# Design review: a minibinder against Drosophila probable Ufm1-specific protease 1

The surface covered on probable Ufm1-specific protease 1 from Drosophila melanogaster comprised a strand, nearby helices bearing hydrophobic and acidic side chains, and several loops, including one near the N-terminus.

Target sequence: MAAEKCAEEFGDSSAASLKIVPKDYAYPLLEDPQGALTTPTEGGRTLVTRGGFNYFHYGCDGHQDAGWGCGYRTLQSAISWIQRRQGSSGHVPSIREIQQILVAIGDKGPEFVGSRDWIGTLEEFYVIDVLHQVPCKILHAKELSSDEILGELRSYFEKYQGFVAMGGLSDTASKAITGYHCSARGRIFLQVVDPHFVGVPSSRQHLIDLGYVRWVPVDEFAGSTYNLCLILQP

Starting binder, 63 residues: MGDFTVSANPGMYAVIDPPFPESVPNTLEERREYVREIKAVMAAARAEFERLDAEARRRARRR

The two are predicted to dock like this:
Amino acid sequence: MAAEKCAEEFGDSSAASLKIVPKDYAYPLLEDPQGALTTPTEGGRTLVTRGGFNYFHYGCDGHQDAGWGCGYRTLQSAISWIQRRQGSSGHVPSIREIQQILVAIGDKGPEFVGSRDWIGTLEEFYVIDVLHQVPCKILHAKELSSDEILGELRSYFEKYQGFVAMGGLSDTASKAITGYHCSARGRIFLQVVDPHFVGVPSSRQHLIDLGYVRWVPVDEFAGSTYNLCLILQP
Amino acid sequence: MGDFTVSANPGMYAVIDPPFPESVPNTLEERREYVREIKAVMAAARAEFERLDAEARRRARRR
């Protein structure tokens, strides 16, 4: 039987641009960064991401992306979640590999690979579609705190207990929404995981104390437009 | 590819909504065509939302 061990060599540049290779992070990436959060109020209803994911953040793999890379880091955390939900044995793509995928599928021109250009929720959907064939619902939320958008998020967490990528149009910042809480008095909070941390987190509590992982009352989102990628992974 | 739904307001909704197309694109050319289609749908949805929002603002000013 012929040996099938040629996959490690670089082949055709199109094929190489879709190949996701193992990564060697400088430290074991923190798992389930939201796991030490307590609920924001007593009582009420809490729905959170089911399963787990790794916390990706600025510089976590040696790529110095502070200021532009948050969309890639949110996507990497989302992919780690999808992979755990699917039981798949793949690797989370690097920033460079994400850029190569977007070029290969015609979303970006070849100059995008190696650039410091950020990505938004539509690019995140394209990568998830290519790698995992998971549908996403994309919402352009003129007012995140509106009843209509909050209803979409509640229904999503009820059905999927999944992972939402959020991008702010005014600040271009990307974060994850990993939970929904409604207090007994009807006040709504979203659980946010923020990839803008630089350094090595010593614990889940370290990120919470610094404000990178927290429950955010929805009033704080008022007056700003967001794009949301609701990942429909069961 | 598959059908897309556009919904306008107050939370404009892009359109990649279940059920997803029965066939998943398999080739790079099929995935490029899917990306072009999605971009066109998103651009149309945004343009329609902006038209409706501008009309609503004009009506509010006249009243």

All structures and changes in binding came from computation, not experiment. The starting binder, which could not be placed reliably on the target, was the first template, meaning the best design so far, on which the next mutations were made.

## Step 1. Arg32Gln and Phe49Gln

Arg32Gln with Phe49Gln ranked lower than the template and was dropped. The binder's helix lost a positive charge and an aromatic ring, but neither design had a dependable pose, so contacts could not explain the decline.

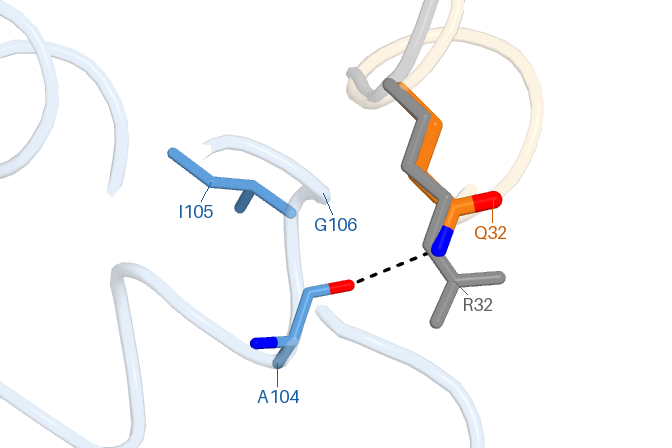
Arg32Gln is shown with the old side chain gray, the new one orange, and target Ala104, Ile105 and Gly106 blue. In every panel, a dashed line is a polar contact in that particular model; only those that persist from model to model count as bonds in the text.

## Step 2. Asp17Asn and Glu50Asp

Asp17Asn and Glu50Asp far outperformed the template in silico and were carried forward. A credible pose emerged, with Asn17 on the binder's second strand grazing target Lys137, and Asp50 on its helix making no lasting contact. One mutation removed a negative charge and the other shortened a side chain, but neither was tested alone, and such sparse contacts did not explain the gain.

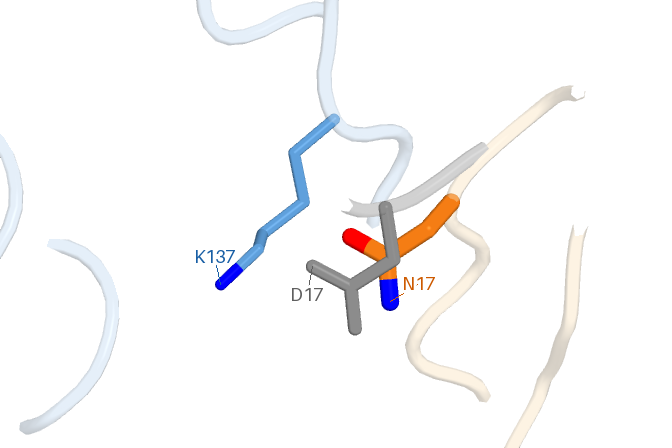
Asp17Asn appears beside target Lys137.

## Step 3. Pro10Tyr, Pro18Thr and Lys39Met

Together, Pro10Tyr, Pro18Thr and Lys39Met ranked far lower, leaving the template unchanged. The pose became uncertain. Binder Lys39 had formed a salt bridge with target Asp107 and rested against Tyr126; binder Pro18 had contacted target Phe125 and Ile138, while binder Pro10 only skimmed the surface. Losing the charge pair or the prolines' loop rigidity could have been responsible.

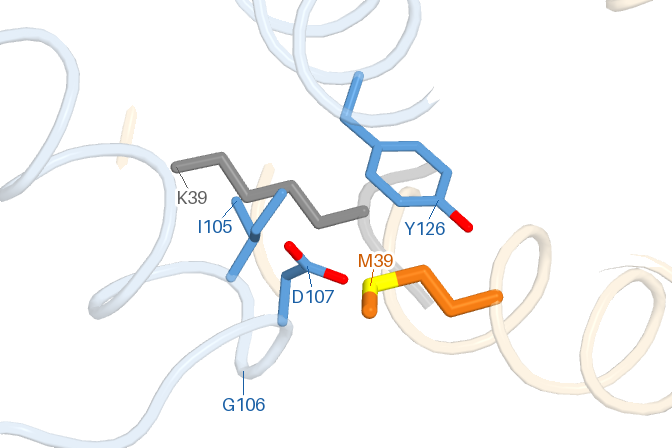
Lys39Met is drawn near target Asp107 and Tyr126, with the old binder laid onto the new pose.

## Step 4. Asn9Lys, Phe20Leu and Lys39Leu

The combination of Asn9Lys, Phe20Leu and Lys39Leu underperformed heavily in silico and was discarded. No reliable placement remained. Leucine at binder position 39, like methionine, could not form a salt bridge with target Asp107. However, binder Phe20 had also lain against target Gln133 and Pro135, and binder Asn9 had brushed target Glu148, so the cause stayed open.

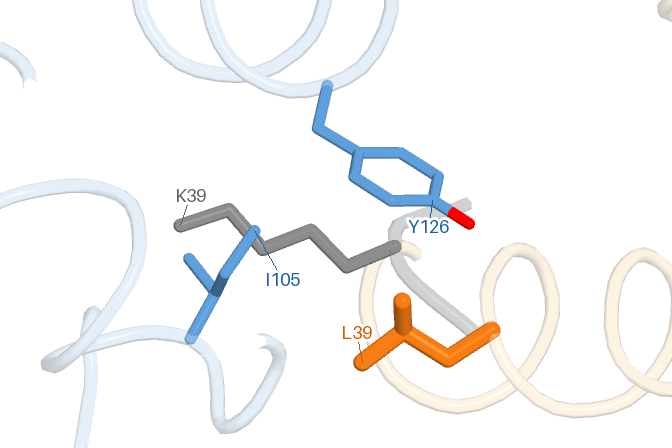
Lys39Leu is seen by target Ile105 and Tyr126, with the old binder overlaid on the new pose.

## Step 5. Ala14Ser and Arg31Trp

With Ala14Ser and Arg31Trp, the design ranked higher and became the template. Binder Trp31 gave up arginine's salt bridge to target Asp129 and laid its broad ring against Ile105, Asp129 and Val130. Binder position 14 exchanged a backbone hydrogen bond with target His140 for packing against Lys137 and Leu139.

The pose shifted, adding hydrogen bonds from binder Asn9 to target Glu148 and between the backbones of binder Gly11 and target Lys142. The gain may have reflected this resettling as much as either side chain.

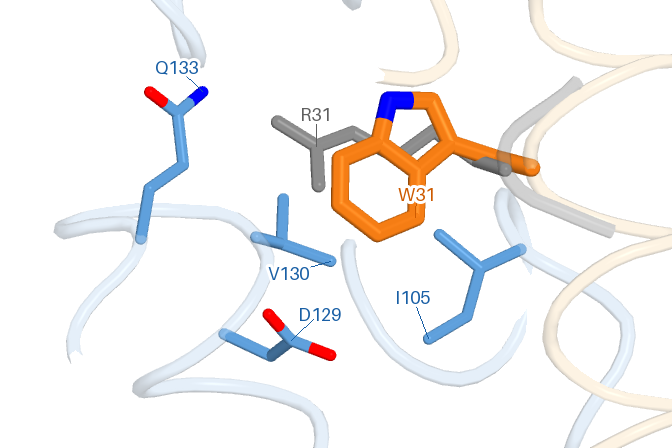
Arg31Trp is shown among target Ile105, Asp129, Val130 and Gln133.

## Step 6. Met12Leu, Phe20Tyr and Asp53Tyr

Met12Leu, Phe20Tyr and Asp53Tyr ranked far below the template and were not kept. The binder lost its defined pose. Its flexible Met12 had nestled among target Leu139, Glu148, Ile149 and Glu152, where branched leucine may have fitted poorly. Binder Asp53 had paired with target Lys142, a salt bridge that tyrosine could not supply, and binder position 20 gained a hydroxyl on a ring that had met target Asp129 and Gln133.

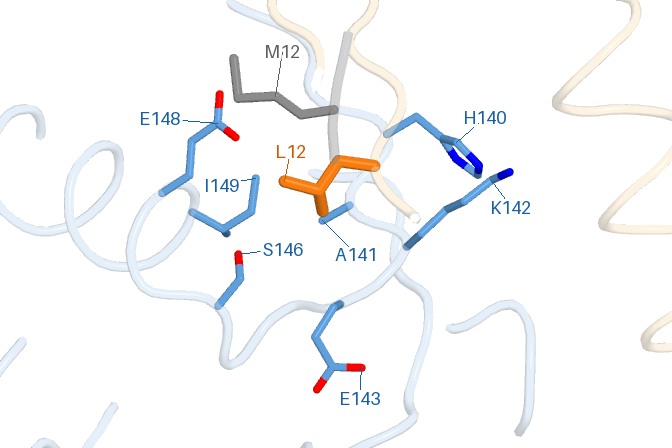
Met12Leu appears with target residues including His140, Lys142, Glu148 and Ile149.

## Step 7. Val24Leu, Arg32Ile and Arg57Tyr

The template stayed after Val24Leu, Arg32Ile and Arg57Tyr ranked much lower. Binder Arg32 had hydrogen-bonded to the backbone of target Ala104 and leaned on Ile105; in the shifted pose, isoleucine did neither, a plausible cost. Binder Leu24 still touched target Gln133. Any relief from removing binder Arg57 near the likewise positive target Lys142 was evidently outweighed.

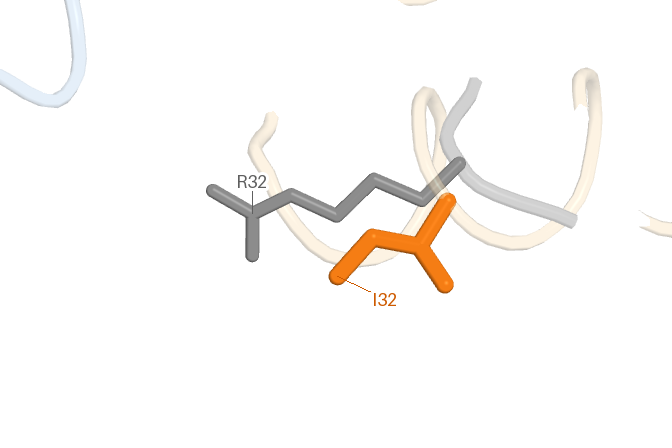
Arg32Ile is shown with the old binder laid onto the new pose and no target residue close enough to draw.

## Step 8. Arg32Trp and Ile38Tyr

Arg32Trp plus Ile38Tyr underperformed by a wide margin in silico and was set aside. The variant could not be positioned with confidence. Binder Ile38 had sat against target Phe125 and Tyr126, where a larger ring may have crowded the helix, and tryptophan may have been unable to reproduce binder Arg32's bond to the target backbone.

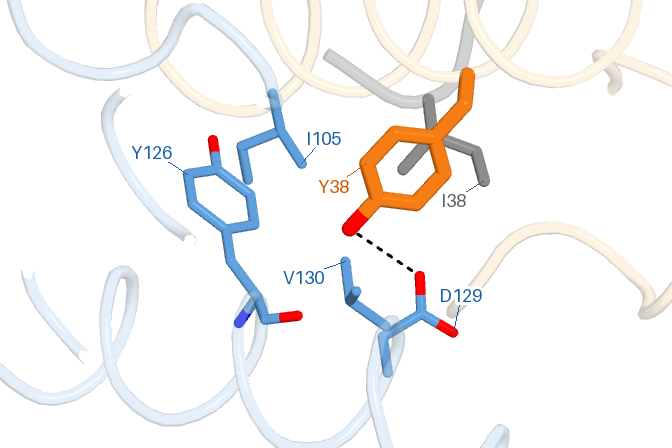
Ile38Tyr is drawn near target Tyr126, Asp129 and Val130, with the old binder superimposed on the new pose.

## Step 9. Tyr13Ile and Phe49His

A far lower ranking followed Tyr13Ile and Phe49His, so the template held. Binder Ile13 preserved both packing and backbone pairing with target His140, whereas binder His49 lost phenylalanine's contacts with target His140 and Lys142. This suggested that the smaller, more polar ring was a liability, although binder Asn9 also lost its hydrogen bond to target Glu148.

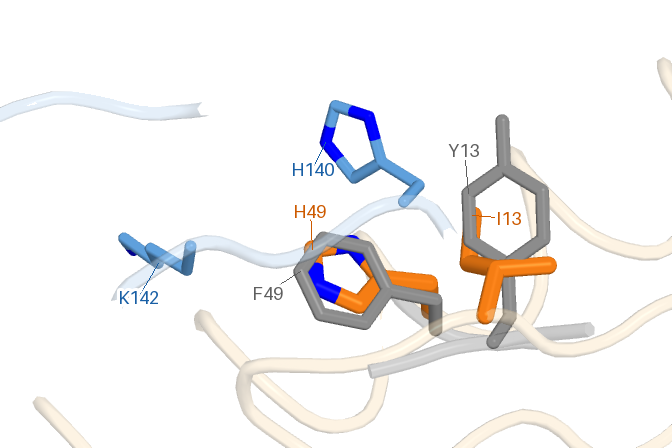
Tyr13Ile and Phe49His appear alongside target His140 and Lys142.

## Step 10. Gly11Glu, Phe20Asn and Leu28Arg

Gly11Glu, Phe20Asn and Leu28Arg sharply underperformed in silico and were rejected. No trustworthy pose was found. Binder Gly11 had bonded to the backbone of target Lys142, perhaps helped by glycine's conformational freedom. The other mutations made hydrophobic side chains polar, including binder Leu28, which had contacted target Phe10 and Ala104.

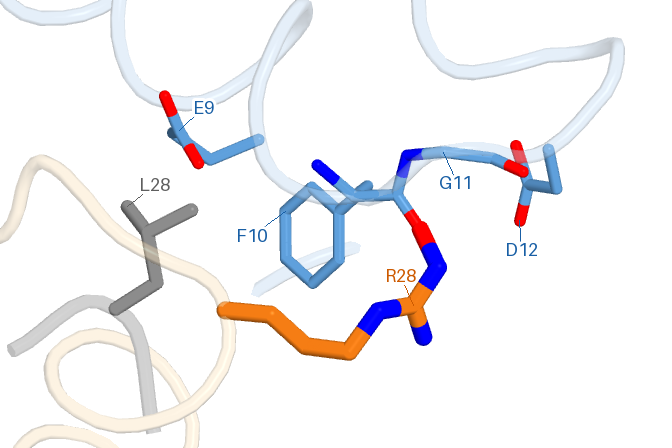
Leu28Arg is shown by target Glu9, Phe10 and Asp12, with the old binder overlaid on the new pose.

## Step 11. Asn17Arg and Lys39Arg

Asn17Arg with Lys39Arg ranked about level with the template, which was retained. Binder Arg17 formed a salt bridge with target Asp129 in place of a hydrogen bond. Binder Arg39 lost lysine's packing but kept the salt bridge and backbone hydrogen bond to target Asp107. Beside the methionine and leucine variants, this was consistent with a preference for positive charge at position 39.

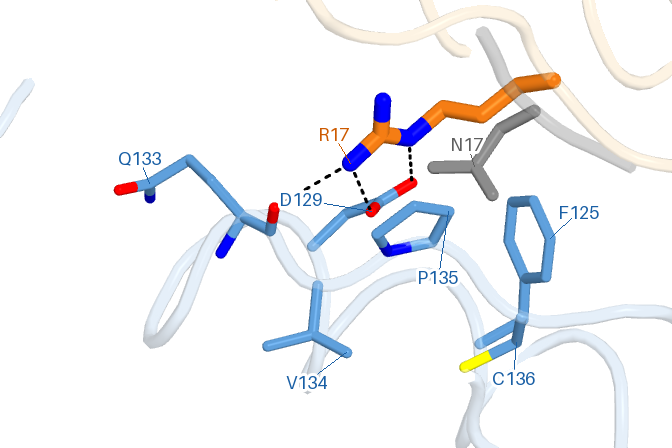
Asn17Arg is seen with target Phe125, Asp129, Gln133 and Pro135.

## Step 12. Ile16Phe, Asn26Asp and Met42Leu

The variant carrying Ile16Phe, Asn26Asp and Met42Leu ranked far lower and went no further. Its placement was unresolved. Binder Ile16 had rested on target Lys137, and binder Met42 on target Leu122 and Ile138, so altered shapes may have spoiled either fit. Binder Asn26 had lightly touched target Glu9, which aspartate might have repelled.

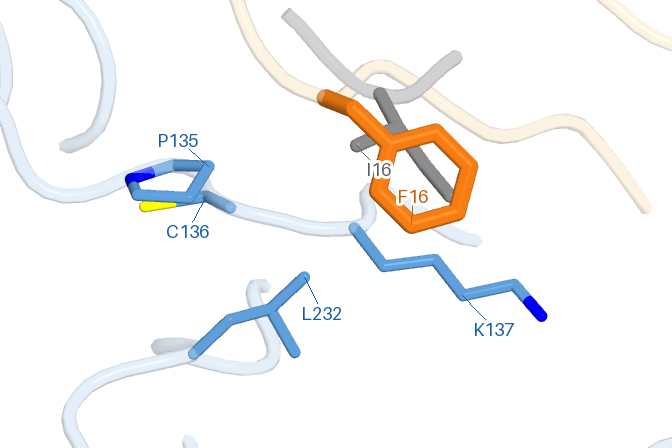
Ile16Phe is drawn with target Pro135, Cys136, Lys137 and Leu232.

## Step 13. Ser14Met, Val24Gln and Thr27His

In silico, Ser14Met, Val24Gln and Thr27His greatly underperformed, and none was kept. Binder Met14 gained a backbone bond with target Ile138, while binder Gly11 switched backbone partners from target Lys142 to Ala141, suggesting that the strand pairing had slipped. Binder Gln24 left target Gln133 for Met1, and binder His27 reached target Ala2, contacts with a probably mobile terminus that may have offered little.

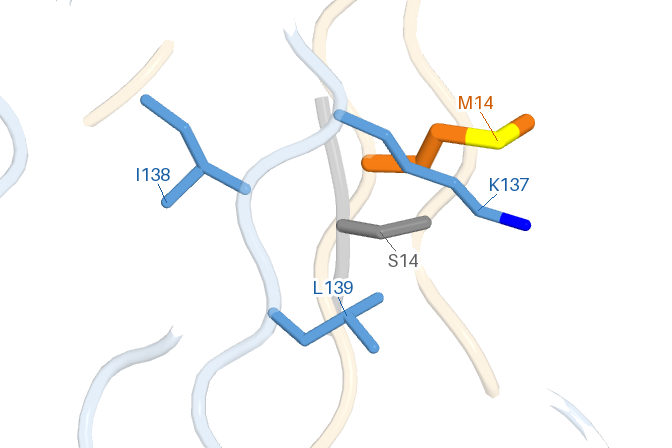
Ser14Met appears next to target Lys137, Ile138 and Leu139.

## Step 14. Ser14Thr, Val15Leu and Phe20Tyr

Ser14Thr, Val15Leu and Phe20Tyr ranked much lower, and the template stood. The pose moved: binder Thr14 paired with the backbone of target His140, while binder Leu15 lost valine's backbone bond to target Ile138 and took over the packing against Lys137 and Leu139. Binder Tyr20 met target Pro135 instead of Asp129 and Gln133. Larger strand side chains may again have favored a poorer alignment.

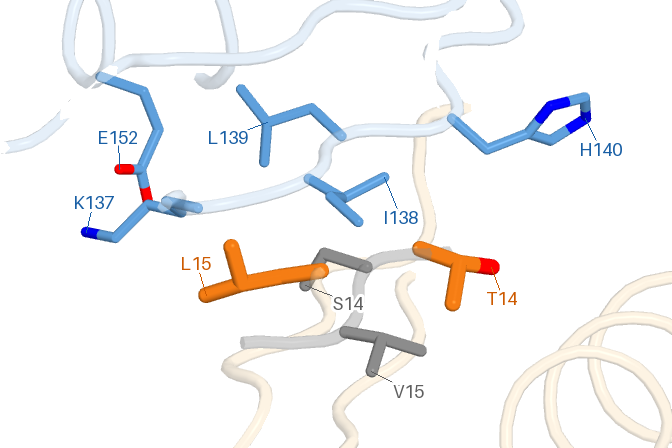
Val15Leu and Ser14Thr are shown along target Lys137 to His140, with the old binder laid onto the new pose.

## Step 15. Ile16Val and Leu28Asp

Pairing Ile16Val with Leu28Asp gave a far lower ranking, and both were dropped. Binder Val16 still contacted target Lys137. In a shifted pose, binder Asp28 traded leucine's packing against target Phe10 and Ala104 for hydrogen bonds to target Ser14 and Ala15, close to the negative Asp12. Repulsion and lost hydrophobic contact were plausible causes.

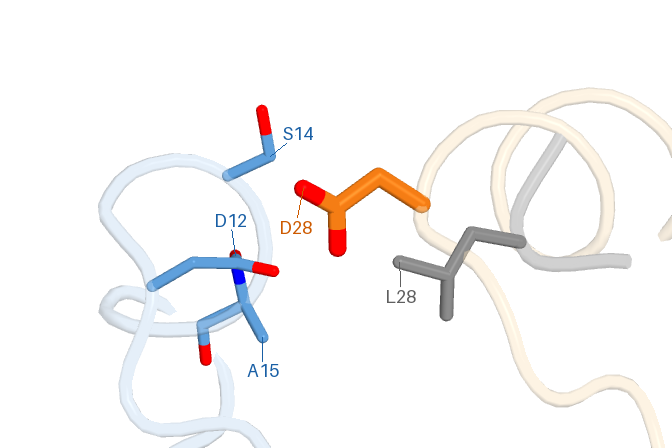
Leu28Asp is drawn near target Asp12, Ser14 and Ala15, with the old binder superimposed on the new pose.

## Step 16. Ser14Ala, Glu30Leu and Trp31Arg

Ser14Ala, Glu30Leu and Trp31Arg far outperformed the template in silico and were adopted. Binder Ala14 stayed against target Lys137 and Leu139, and binder Arg31 regained its salt bridge with target Asp129 while contacting Ala15, Ile105 and Val130. Binder Asn17 now paired backbone to backbone with target Cys136.

Because two mutations reversed step 5, only Glu30Leu separated this design from the lower-ranked step 2 template. Neither glutamate nor leucine there held a steady target contact, so the benefit was presumably indirect, perhaps through stabilizing or positioning the binder's helix.

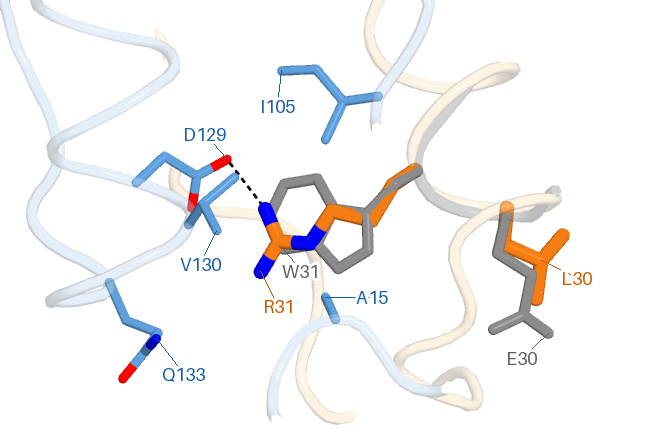
Trp31Arg and Glu30Leu appear with target Ala15, Ile105, Asp129 and Val130.

## The resulting design and the target's preferences

The step 16 design was the best overall, ranking far above the start with a confidently predicted interface. Its net mutations were Asp17Asn, Glu30Leu and Glu50Asp.

Final binder: MGDFTVSANPGMYAVINPPFPESVPNTLELRREYVREIKAVMAAARAEFDRLDAEARRRARRR

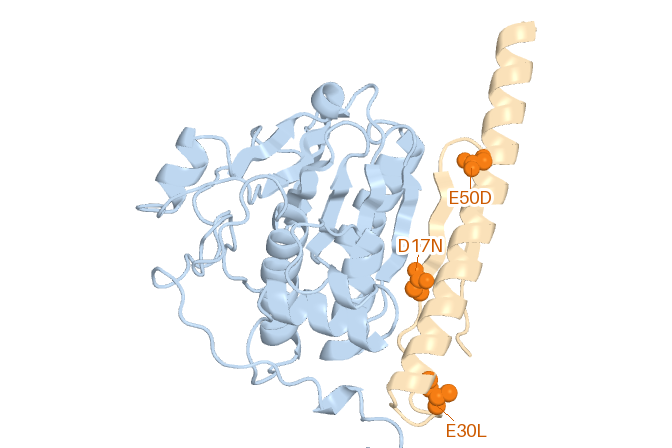
The final complex shows the target in pale blue, the binder in pale orange, and side chains differing from the start as orange spheres.

The predictions favored a binder that paired with the target's strand and laid a helix beside it, though grouped mutations left most individual preferences as inferences. The backbones of binder Gly11, Tyr13, Val15 and Asn17 bonded to target Lys142, His140, Ile138 and Cys136, respectively. Along this stretch of the binder, the better designs had glycine at 11, flexible methionine at 12, a small residue at 14, and asparagine or arginine rather than aspartate at 17.

On the binder's helix, they favored hydrophobic side chains at 28, 35, 38, 42 and 49, plus leucine at the noncontacting position 30. Charged residues complemented the target: binder Arg31 met target Asp129, binder Arg32 the backbone of target Ala104, binder lysine or arginine at 39 target Asp107, and binder Asp53 target Lys142. For predicted binding, the changes to avoid in the binder were charge at 28, loss of charge at 32, 39 or 53, replacement of Phe20 or Phe49, and extra bulk at 14 to 16.